# Fitting a minibinder to a Filimonas helix-turn-helix domain

This site mixes exposed aromatic and aliphatic side chains with hydroxyls, histidines and an arginine-bearing loop, so a binder has to cover greasy surface without stranding the polar groups beside it. The target was a Cro/C1-type HTH DNA-binding domain-containing protein from Filimonas, and the binder had 94 residues.

Target: MSAGKAKADRGGRNRQKLSYLKAEFEAERITSWNQVFAFYAVSTIAVDLGIHFHTFQKKVKNNRLFTLDELIRFAENINVDHRIIISFATDQVGVKRKEL

Starting binder: MSKLEEAADYIEKNGSNLETMDLFDEAAKSVESEEELVKAMARIAAAEDDYDPETVALMVADVRLYIAGLDPDEKEDKAKEIRERAKKILEELQ

All structures here were modeled, so read every effect on binding as a prediction, not a measurement. Substitutions were made in the binder, and each candidate was compared with the parent sequence, the best design up to that point.

## Candidate 1: E48D+D49F

E48D+D49F was inferior by the score. In the parent sequence, binder loop residue E48 only grazed target K17, and D49 had no consistent partner. The candidate could not be placed reliably on the target, and losing so little contact does not explain why.

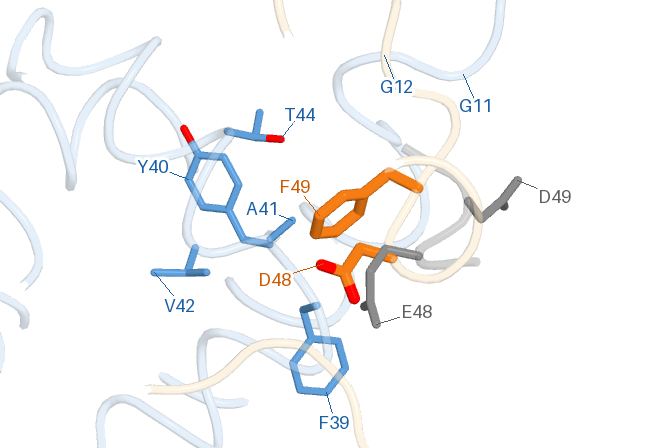
D49F+E48D overlaid on the earlier pose near target G12, A41 and T44, with old side chains gray, new ones orange and target residues blue. The close-ups each come from a single predicted structure, whose polar contacts are dashed; some don't hold up in repeat predictions, and the text doesn't count them.

## Candidate 2: D25P+D62E

The score rated D25P+D62E inferior, and no dependable binding mode emerged. Binder D25 in helix 2 had hydrogen-bonded to target H54, while D62 in helix 4 lay against target H52 and F53. Proline removes that hydrogen-bonding side chain and can distort a helix, and glutamate pushes the charge farther out. Either could have been responsible.

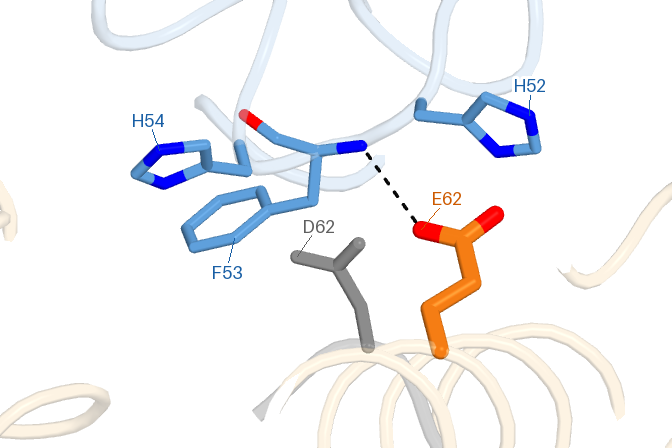
D62E beside target H52, F53 and H54.

## Candidate 3: D50S+P72D

With D50S+P72D, the result was inferior and the placement uncertain. Binder D50 had hydrogen-bonded to target T44, and P72 had rested on target H52. Both loop contacts may have been disturbed, so the starting design remained the parent sequence.

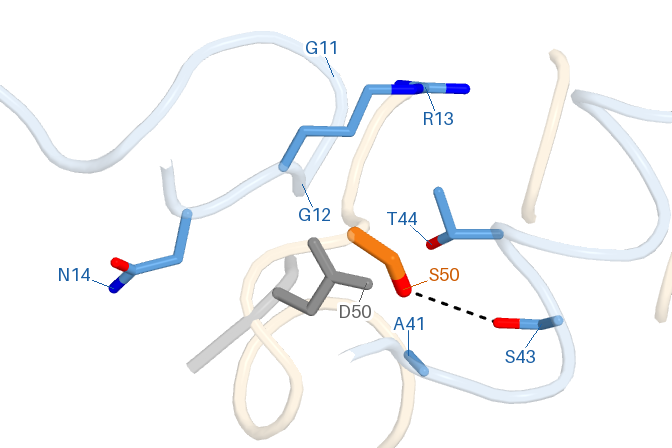
D50S near target R13, N14, S43 and T44.

## Candidate 4: M21W+D22A

M21W+D22A was far superior by the score. In helix 2, W21 kept methionine's contact with target F53, plausibly covering the ring better with its broad, rigid indole. A22 gave up a hydrogen bond to target Q57 and a salt bridge to K61, and binder L18 traded target F37 for K61. The two effects could not be separated, and both substitutions entered the parent sequence.

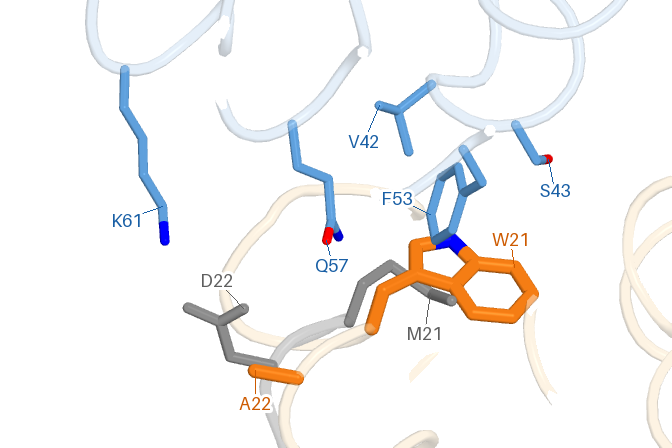
M21W+D22A with target V42, S43, F53, Q57 and K61.

## Candidate 5: E48D+D49F

On this new background, E48D+D49F scored as inferior. Binder D49 had by now formed a hydrogen bond to target N14. F49 lost it and only brushed target S43 and T44, while D48 barely reached target R13. Gains elsewhere, including a backbone bond from binder S16 to target V42, apparently did not compensate for a poorly seated loop.

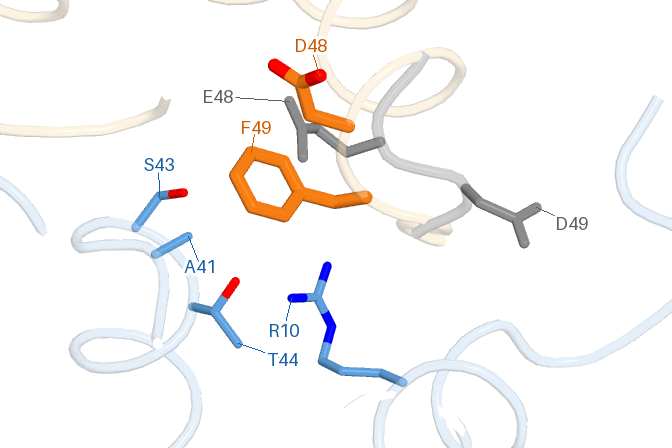
D49F+E48D near target R10, S43 and T44, with the old binder overlaid on the new pose.

## Candidate 6: D52E+L58V

D52E+L58V left the score essentially level. The longer acid at binder loop position 52 moved its salt bridge from target R10 to K7, and the smaller V58 in helix 4 nearly lost touch with target V47. Binder S16 and E48 gained hydrogen bonds to target S43, while D73 lost its bond to target H52. These changes may have cancelled, and the parent sequence stayed.

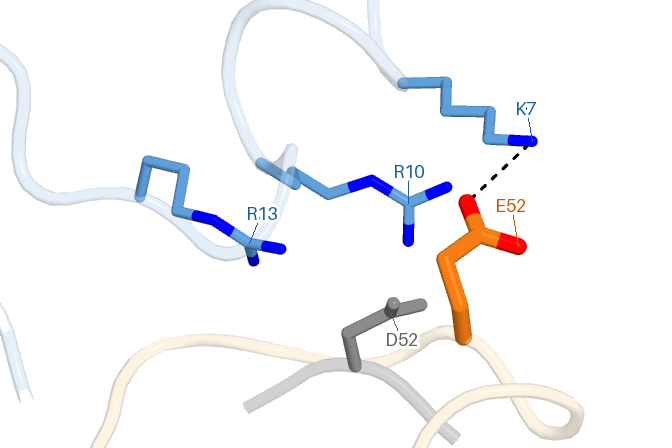
D52E among target K7, R10 and R13.

## Candidate 7: D25Q+D52E+D62S

By the score, D25Q+D52E+D62S was far inferior. Binder Q25 left target H54 for Q57. S62 still bonded to the backbone of target F53 but lost aspartate's contact with H52, which binder D73 also abandoned. Since E52 preserved the salt bridge to target R10, the likelier cost was releasing the two histidines, whose rings make good hydrogen-bond donors to carboxylates.

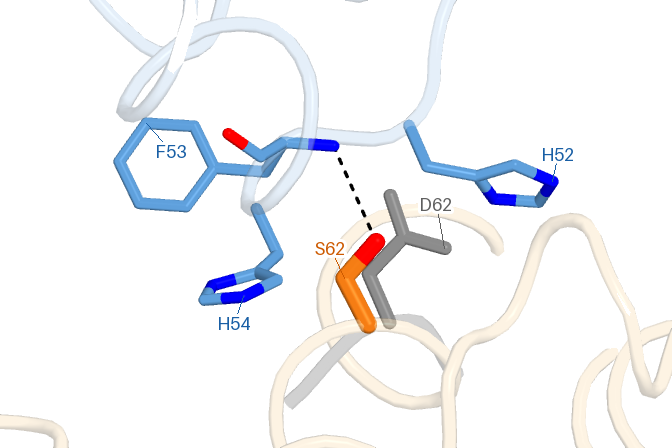
D62S next to target H52, F53 and H54.

## Candidate 8: E48D+D49F+D50G

E48D+D49F+D50G proved superior. Binder D48 now hydrogen-bonded to target S43 and, through its backbone, to G12 and T44. F49 settled against target S43, T44 and V47, with a backbone bond to R13. G50 surrendered aspartate's bond to the target N14 backbone, while binder S16 gained bonds to target V42 and S43.

Only D50G distinguished this from candidate 5, so glycine made the difference in this context. Its backbone freedom probably let the neighbors seat without gripping much itself. All three substitutions were carried forward.

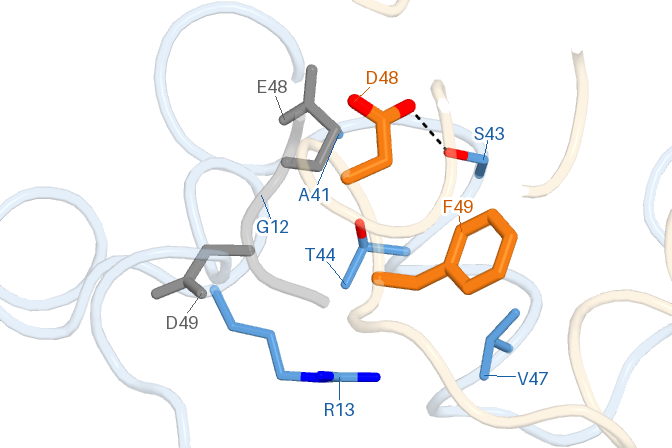
D49F+E48D at target G12, R13, S43, T44 and V47, with the old binder overlaid on the new pose.

## Candidate 9: S16V+L18E

S16V+L18E came out far inferior, with no trustworthy complex. Binder loop residue S16 had bonded to target S43 and the V42 backbone, and L18 had lain against target F37, Q57 and K61. Valine lacks the hydroxyl, and glutamate brings charge to an aromatic contact, so both were plausible liabilities.

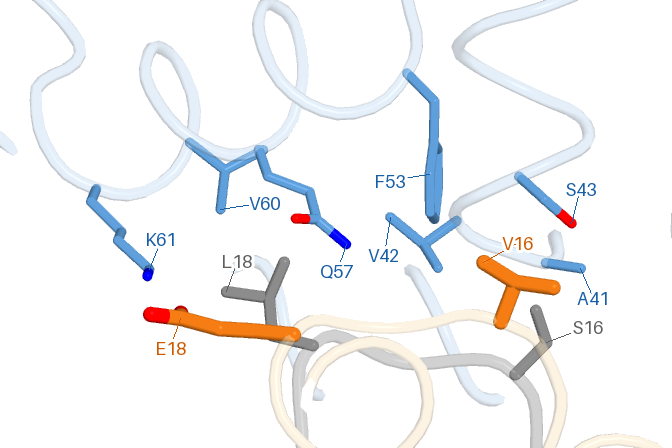
L18E+S16V overlaid on the earlier pose near target V42, S43, Q57 and K61.

## Candidate 10: A47R+F49Y+D62N

The score placed A47R+F49Y+D62N far below the parent sequence, and docking became unreliable. Binder A47, in helix 3, had made a backbone bond to target G11. Arginine added positive charge near that basic loop, tyrosine added a hydroxyl to the ring covering target V47, and asparagine neutralized the acid bonded to target H52. None could be singled out.

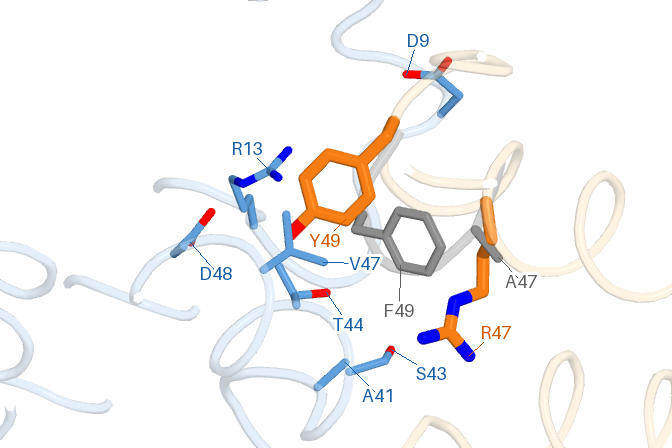
F49Y+A47R overlaid on the earlier pose near target D9, R13, T44 and V47.

## Candidate 11: N17H+F49V

N17H+F49V was far inferior by the score and lacked a well-defined binding mode. Binder loop residue N17 had touched target F37, and F49 had spanned target S43, T44 and V47. Valine is probably too short to cover that patch, though the bulkier histidine may also have interfered.

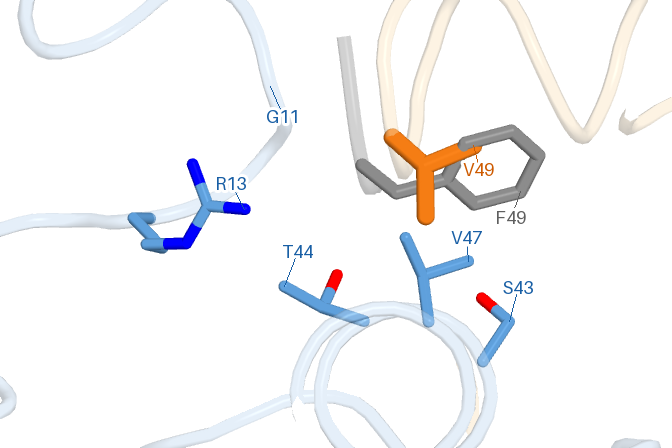
F49V facing target R13, S43, T44 and V47.

## Candidate 12: A22D+A47F

A22D+A47F earned a superior score and became the parent sequence. The restored binder D22 only skimmed target Q57, without recovering its salt bridge. At position 47, the backbone bond shifted from target G11 to G12, and binder W21 lost contact with target V42. These contacts do not explain the gain.

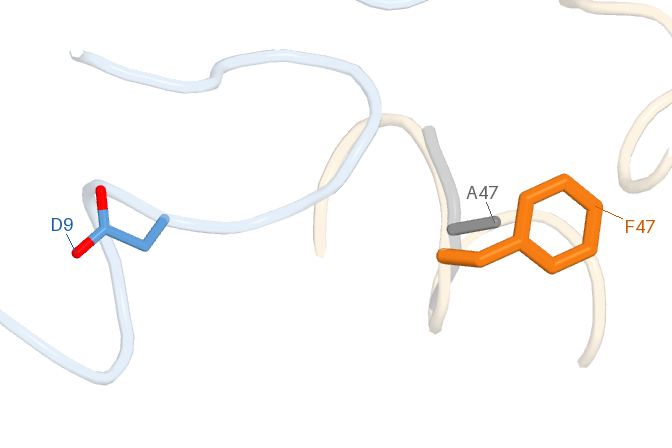
A47F near target D9.

## Candidate 13: L18F+D25N

L18F+D25N ranked as inferior. Binder F18 kept leucine's contacts with target F37 and Q57 and added V42, F53, F56 and V60. N25 retained the hydrogen bond to target H54 but lost its packing and charge, and binder D73 switched from target H52 to T55. Looser histidine contacts may have outweighed the extra packing, or the ring may have crowded the site.

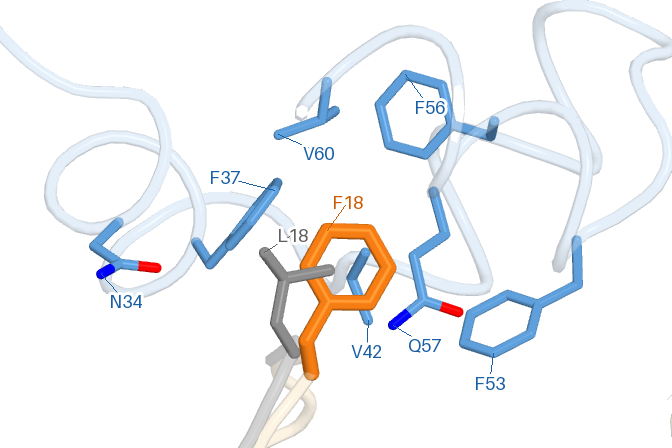
L18F amid target F37, V42, F53, F56, Q57 and V60.

## Candidate 14: W21F+D48Y

For W21F+D48Y the score was far inferior, and the model found no convincing placement. Binder W21 had covered target S43 and F53, while D48 had hydrogen-bonded to target G12, S43 and T44. Phenylalanine offers less surface than tryptophan, and tyrosine is unlikely to fit where a compact carboxylate met the hydroxyls.

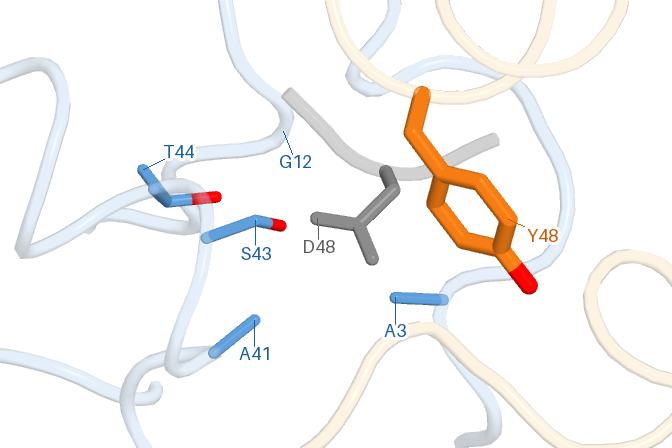
D48Y near target G12, A41, S43 and T44.

## Candidate 15: L18A+D48S

L18A+D48S was also far inferior, with an uncertain pose. Alanine probably could not reach target F37 and Q57 as binder L18 had. Serine is small but lacks the charge and paired oxygens that D48 offered target S43 and T44. Together with candidate 14, this suggests a need for aspartate, although neither changed that position alone.

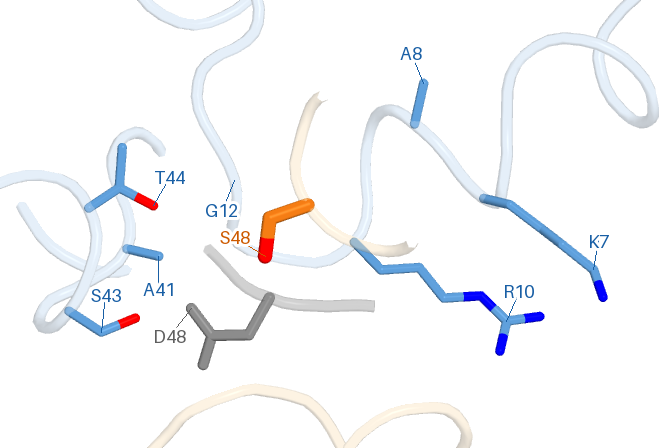
D48S near target R10, G12, S43 and T44.

## Candidate 16: M59L+D62F+Y66A

M59L+D62F+Y66A scored as far inferior and gave no reliable complex. In binder helix 4, M59 had packed against target F53, Y66 against H54, and D62 had bonded to the H54 side chain and the backbone of both. Phenylalanine cannot make those bonds, alanine removes a ring, and branched leucine may fit differently from methionine.

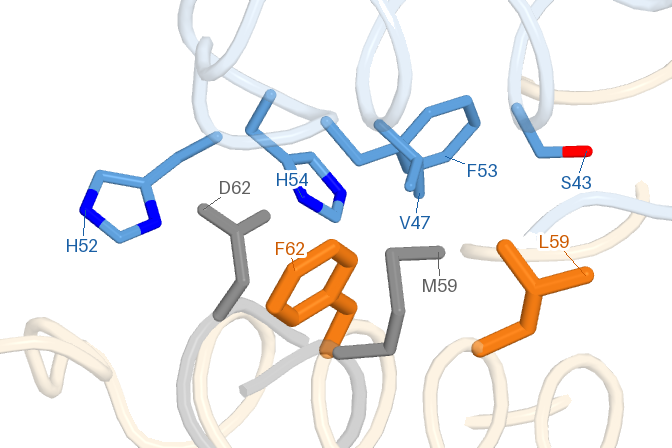
D62F+M59L beside target V47, H52, F53 and H54.

## The resulting design

Candidate 12 was the best overall, far superior to the start by the score and with a confidently predicted interface. Its net substitutions were M21W+A47F+E48D+D49F+D50G.

Final binder: MSKLEEAADYIEKNGSNLETWDLFDEAAKSVESEEELVKAMARIAAFDFGYDPETVALMVADVRLYIAGLDPDEKEDKAKEIRERAKKILEELQ

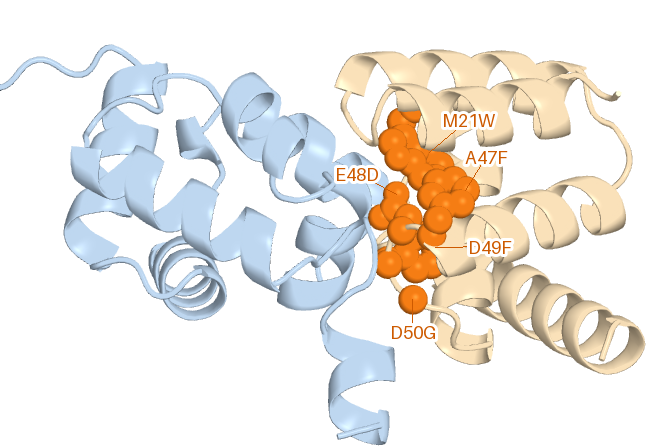
The final complex, with the target pale blue, the binder pale orange and side chains that differ from the start as orange spheres.

## What this target wants from a binder

The predictions favored nonpolar cover on the exposed helical surface: binder W21 and M59 on target F53, L18 on target F37, and F49 on target T44 and V47. Binder F47 was in the best design too, though its modeled contact ran through the backbone.

Around that cover, they favored short polar side chains. Binder S16 and D48 engaged target S43, with D48 also bonding to T44, and the pair at 48 and 49 helped only once G50 accompanied it. Binder D25 and D62 held target H54 and the nearby backbone, supported by Y66, while P72 and D73 met target H52.

The predictions disfavored candidates that replaced D25, D62 or the seated D48 and F49, or that made position 18 charged, tiny or aromatic. Because substitutions came in groups, these are warnings about combinations more than rules for single residues. Extra contacts or a salt bridge alone did not guarantee better predicted binding.